The target is a putative redox protein from Betaproteobacteria.

Target sequence: MSLTVSWSAANDDTPCLIQDGDLSWTSDIGRESGGSGDFPDPHQLLDSALGACTALTLQLYAKRKAIPLEAIQITITHQEEPGLYQLRRGIHLAGNLTEEQRADLLRIANKCPIHKVLSGQIALTTELA

Starting nanobody, numbered sequentially along its chain: QVQLVESGGGLVQAGGSLRLSCAASGRTSDISSVGWFRQAPGKERESVAAIWLINGDTHYADSVKGRFTISRDNSKNTVYLQMNSLKPEDTAVYYCAANDRRRPSRTTEGDYWGQGTQVTVSS

Every structure here is computed, and every binding outcome is judged from those predictions rather than measured.

Design 1 applies S32G+R101Q to the starting nanobody, the first incumbent. In CDR1, S32 rests on the target's L17. In CDR3, R101 forms a salt bridge with target D13 and a backbone hydrogen bond to T26. How does the pair fare?

Result: The design is predicted to bind more weakly, and no reliable binding arrangement emerges. Losing the charge pair is a plausible cause, but the two mutations cannot be separated.

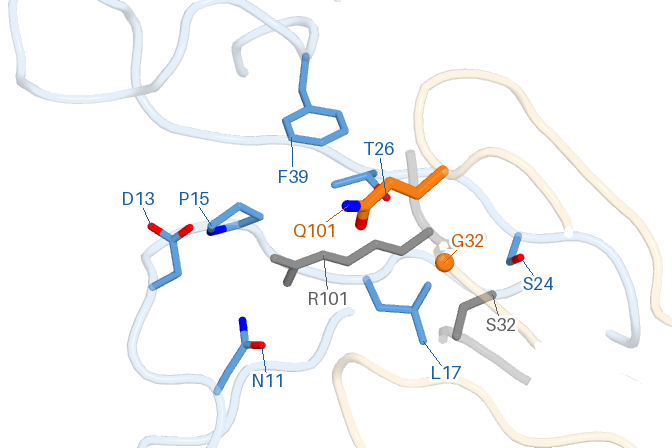
S32G+R101Q near target D13, L17 and T26, with old side chains gray, new ones orange and target residues blue. Throughout, dashed lines are the polar contacts of just the one model drawn; the description keeps to bonds found in a majority of the models.

Design 2 is W52S+S105L. In CDR2, W52 lies against target L17, Q19, G21 and D22. In CDR3, S105 hydrogen-bonds to target S24 through both backbone and side chain. What is the effect?

Result: It scores far below the incumbent, and its placement is uncertain. A broad ring and a hydroxyl disappear together, so either loss could be responsible.

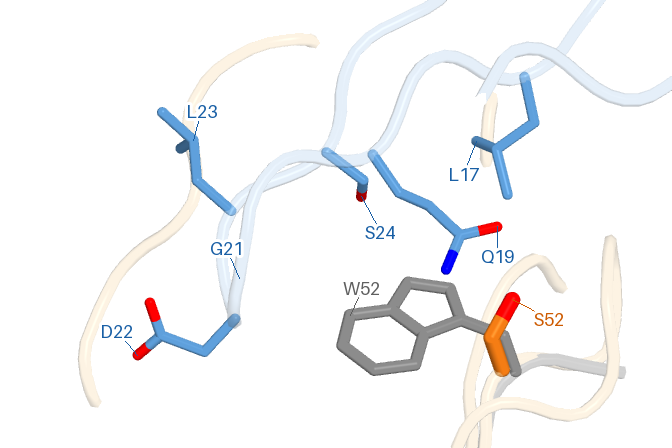
W52S, laid onto the earlier design's pose, near target L17, Q19, G21 and D22.

Design 3 is W52Y alone. What happens when a smaller aromatic replaces the tryptophan on that same target patch?

Result: It is predicted to bind more tightly and becomes the incumbent. Y52 packs against target L17, Q19 and S24 and hydrogen-bonds to the D22 backbone. The binder's H59 gains contact with D22 and its R101 with F39, although S105 loses its side-chain bond to S24. A single ring may fit this patch better.

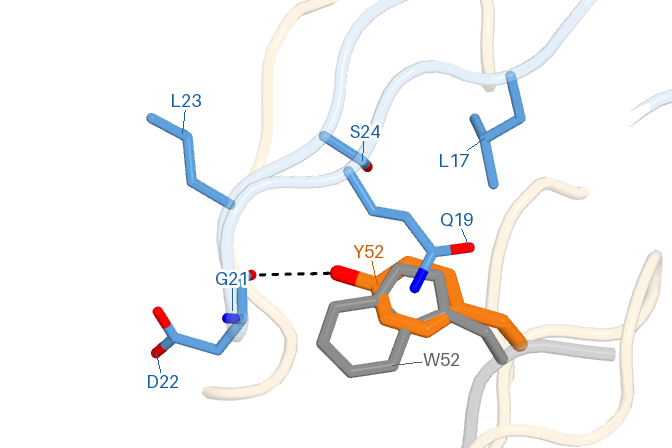
W52Y beside target L17, Q19, D22 and S24.

Design 4 makes R102W in CDR3, where the arginine leans on target F39. How does an aromatic partner for F39 do?

Result: The predicted effect is strongly negative, with no dependable model of the complex. Arginine's flexible, flat-tipped side chain may settle against F39 in a way that rigid tryptophan cannot.

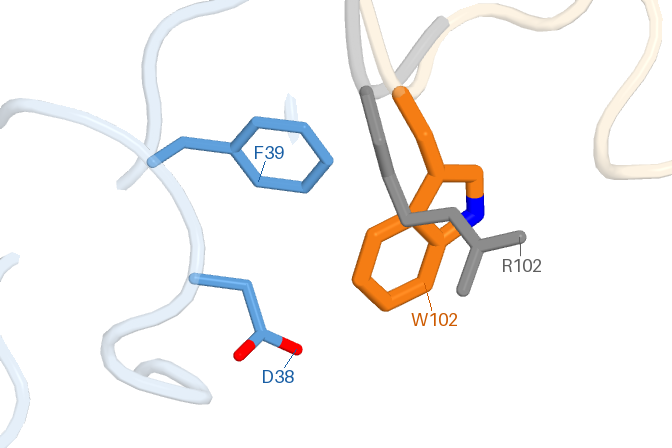
R102W beside target D38 and F39.

Design 5 is Y52N. Can a small amide replace the tyrosine that covers target L17, Q19 and S24 and bonds to D22?

Result: The mutation is expected to hurt badly, and the binder finds no clear position. Asparagine can hydrogen-bond, but probably offers too little packing surface.

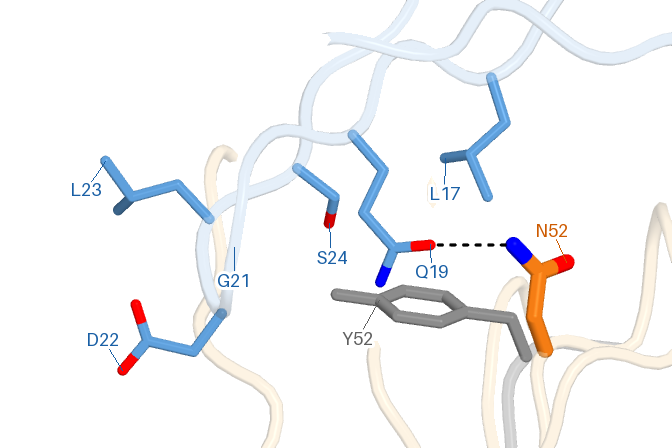
Y52N near target L17, Q19, D22 and S24.

Design 6 is R101F. Besides its links to target D13 and T26, the incumbent's R101 touches P15 and F39. What does trading charge for a hydrophobic ring do?

Result: Binding is predicted to be much weaker, and the docking is unreliable. Phenylalanine, like the earlier glutamine, cannot form the D13 salt bridge, which suggests that the charge matters.

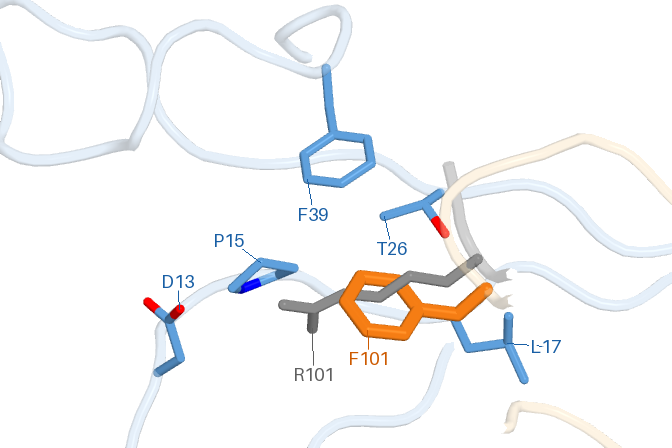
R101F among target D13, P15, T26 and F39.

Design 7 is Y52P. How does proline fare in place of the ring on target L17, Q19 and S24?

Result: It scores well below the incumbent, without a trustworthy pose. Proline likely cannot span the patch and may also strain the CDR2 backbone.

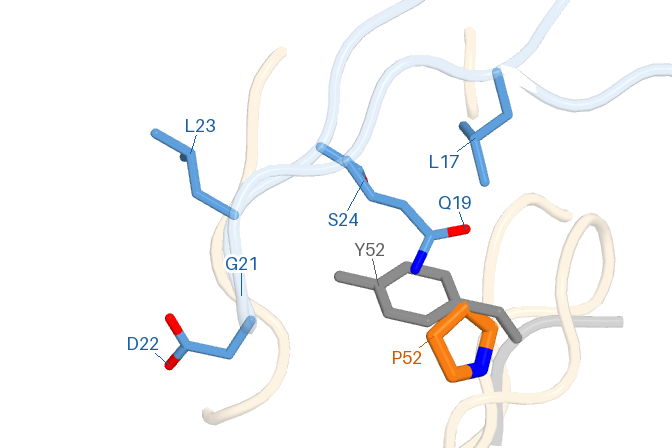
Y52P, laid onto the earlier design's pose, near target L17, Q19 and S24.

Design 8 is Y52T. Tyrosine's hydroxyl can bond to the target's D22 backbone, so what happens with a hydroxyl on a short, branched side chain?

Result: The change is predicted to be very harmful, leaving the complex ill defined. Threonine presumably lacks the reach for either that bond or the packing.

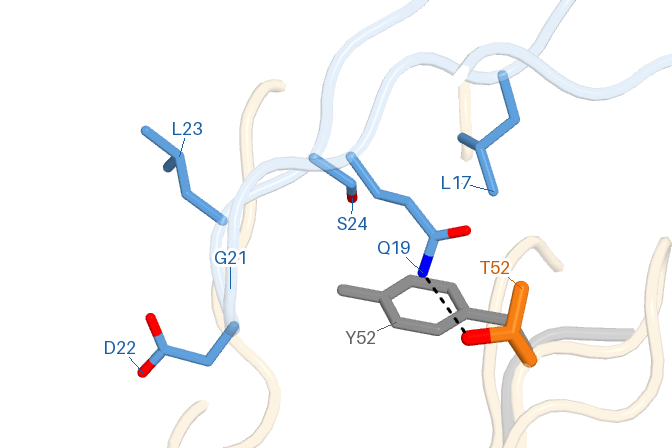
Y52T near target L17, Q19, D22 and S24.

Design 9 is S32R+S105R. The binder's S32 touches target L17, and its S105 pairs backbone to backbone with S24. What do two long, positive side chains do here?

Result: The design falls far below the incumbent, and no convincing arrangement is predicted. Crowding at either site is possible, but neither mutation can be singled out.

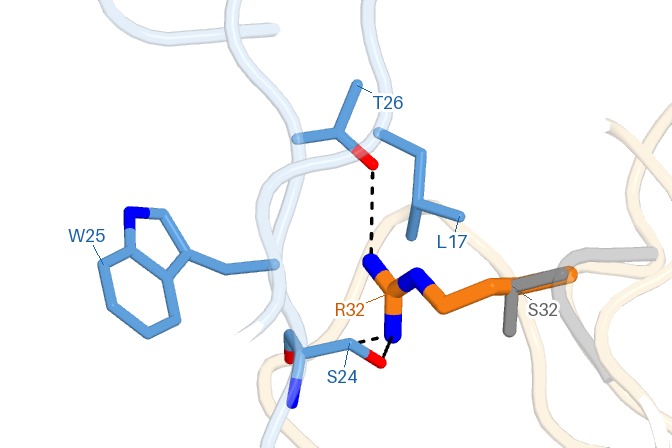
S32R near target L17, S24, W25 and T26.

Design 10 is S105N alone. How does a modestly larger polar residue affect the backbone pairing with target S24?

Result: It is predicted to bind much more weakly. Yet N105 keeps the pairing and adds a hydrogen bond to S24, while the binder's R101 loses touch with target F39. These contacts do not readily explain so large a drop.

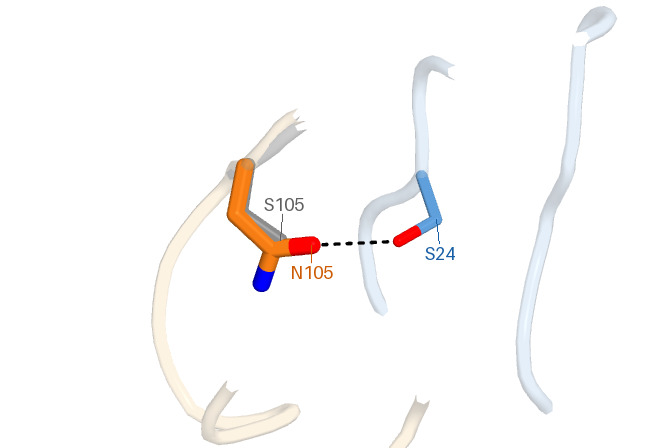
S105N beside target S24.

Design 11 makes N55T in CDR2, where the asparagine hydrogen-bonds to target S6 and Q19. Does threonine serve as well?

Result: The predicted effect is negative. T55 keeps only the Q19 bond. The binder's S29 gains contact with target N11, but its I54 leaves L17 and its R101 leaves F39. An amide seems better able to bridge two partners than a lone hydroxyl.

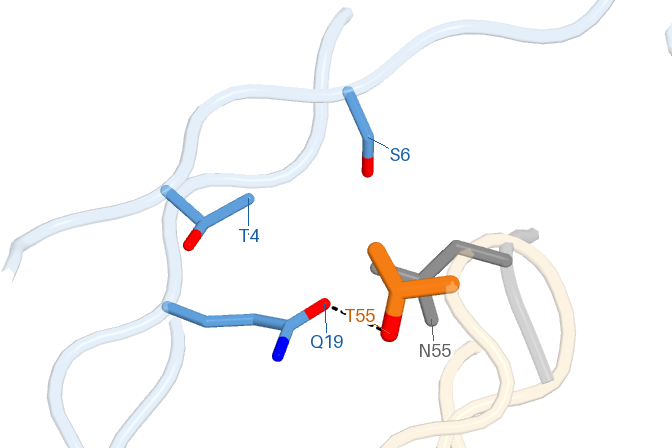
N55T near target T4, S6 and Q19.

Design 12 is Y52L. Can an aliphatic side chain take over the packing on target L17, Q19 and S24?

Result: The mutation is expected to hurt severely, and the binder's placement is unresolved. Hydrophobicity alone appears insufficient, since every nonaromatic residue tried here fares poorly.

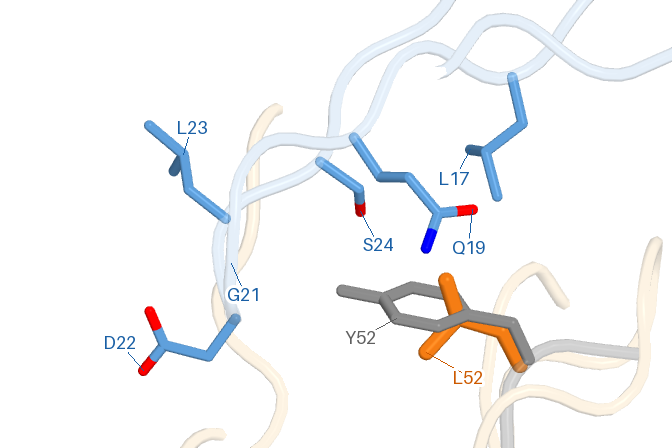
Y52L near target L17, Q19 and S24.

Design 13 is D57G+H59F, both in CDR2. D57 hydrogen-bonds to target Q19, and H59 sits against G21 and D22. What follows from removing both polar groups?

Result: The design scores below the incumbent. F59 keeps the histidine's contacts, but G57 makes no lasting ones. The binder's Y52 gains a bond to the target's G21 backbone, and its I54 reaches S8. The lost Q19 bond or a looser loop may be the cost, though neither mutation is tested alone.

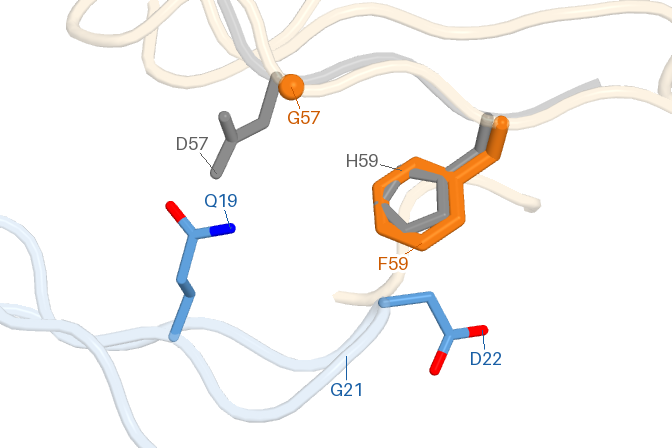
D57G+H59F near target Q19, G21 and D22.

Design 14 is Y52F+P104A. It removes the hydroxyl from the tyrosine bonded to the target's D22 backbone and replaces the CDR3 proline resting on target W25. What is the net effect?

Result: Tighter binding is predicted, and this becomes the incumbent. F52 packs against target L17, Q19, D22 and S24, while A104 only grazes S24 and W25. The binder's T107 gains hydrogen bonds to D22, and its D57 loses the bond to Q19. The tyrosine hydroxyl appears dispensable, but neither mutation can take sole credit.

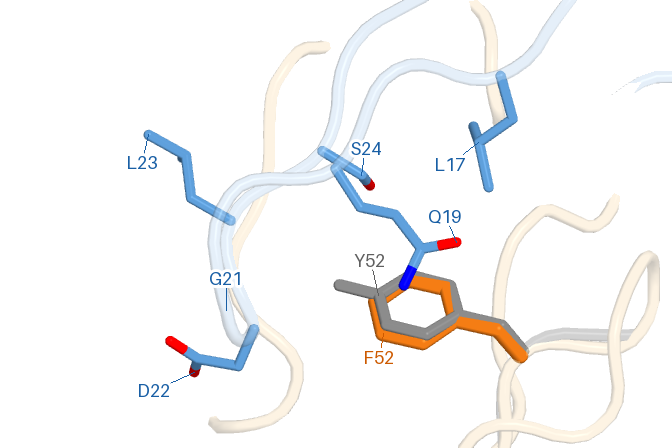
Y52F beside target L17, Q19, D22 and S24.

Design 15 applies S105N to the new incumbent, whose serine still pairs with the backbone of target S24. How does it fare in this background?

Result: Again it is predicted to be very harmful. N105 keeps the pairing and adds a bond to S24, so the contacts leave the decline unexplained.

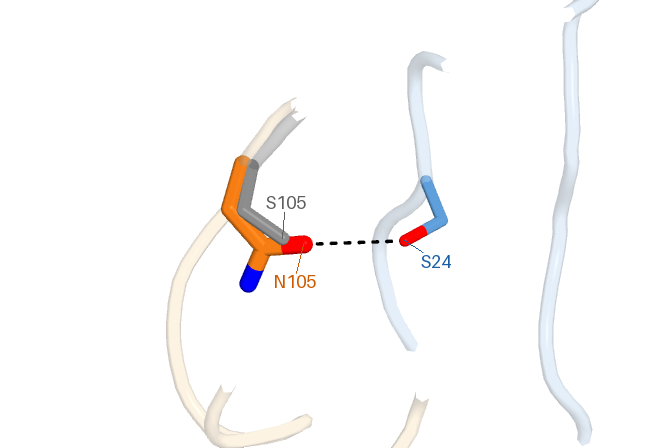
S105N next to target S24.

Design 16 is A104V. The alanine only brushes target S24 and W25, so what do two more methyl groups do?

Result: The mutation is expected to help, and the design becomes the incumbent. V104 packs against W25, probably supplying nonpolar contact that alanine is too short to make.

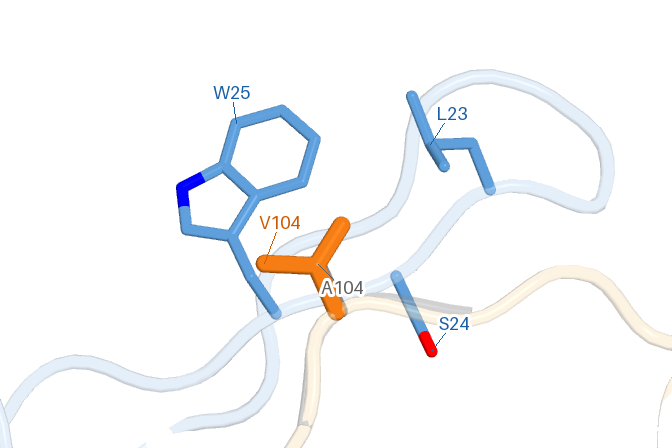
A104V beside target L23, S24 and W25.

The best design overall carries W52F+P104V relative to the start. It scores far above the starting nanobody, and its interface is predicted with confidence.

Final sequence: QVQLVESGGGLVQAGGSLRLSCAASGRTSDISSVGWFRQAPGKERESVAAIFLINGDTHYADSVKGRFTISRDNSKNTVYLQMNSLKPEDTAVYYCAANDRRRVSRTTEGDYWGQGTQVTVSS

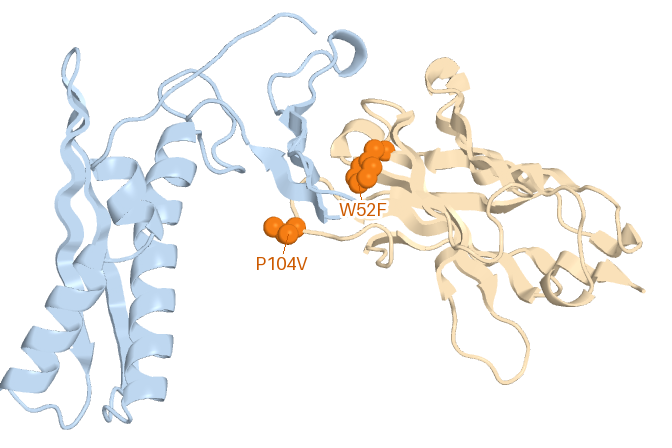
The final complex, with the target pale blue, the binder pale orange and side chains that differ from the start as orange spheres.

For this target, the predictions favor an aromatic ring at binder position 52, covering target L17, Q19 and S24. Tyrosine outscores tryptophan, and phenylalanine serves in the best design. Nearby, they favor N55 bridging target S6 and Q19. The best model also has the binder's I54 on target S6, W7 and L17, its D57 bonded to Q19, and its H59 against G21 and D22.

In CDR3, the predictions favor arginine at 101 for target D13, arginine at 102 against F39, and a compact hydrophobic residue such as valine at 104 against W25. Serine is preferred at 105, where the backbone pairs with target S24. The binder's R106 and T107 hold target D22 through a salt bridge and hydrogen bonds, though neither is varied here.

The predictions argue against nonaromatic residues at 52, bulky aromatics at 101 or 102, and larger side chains at 105, even one that adds a hydrogen bond.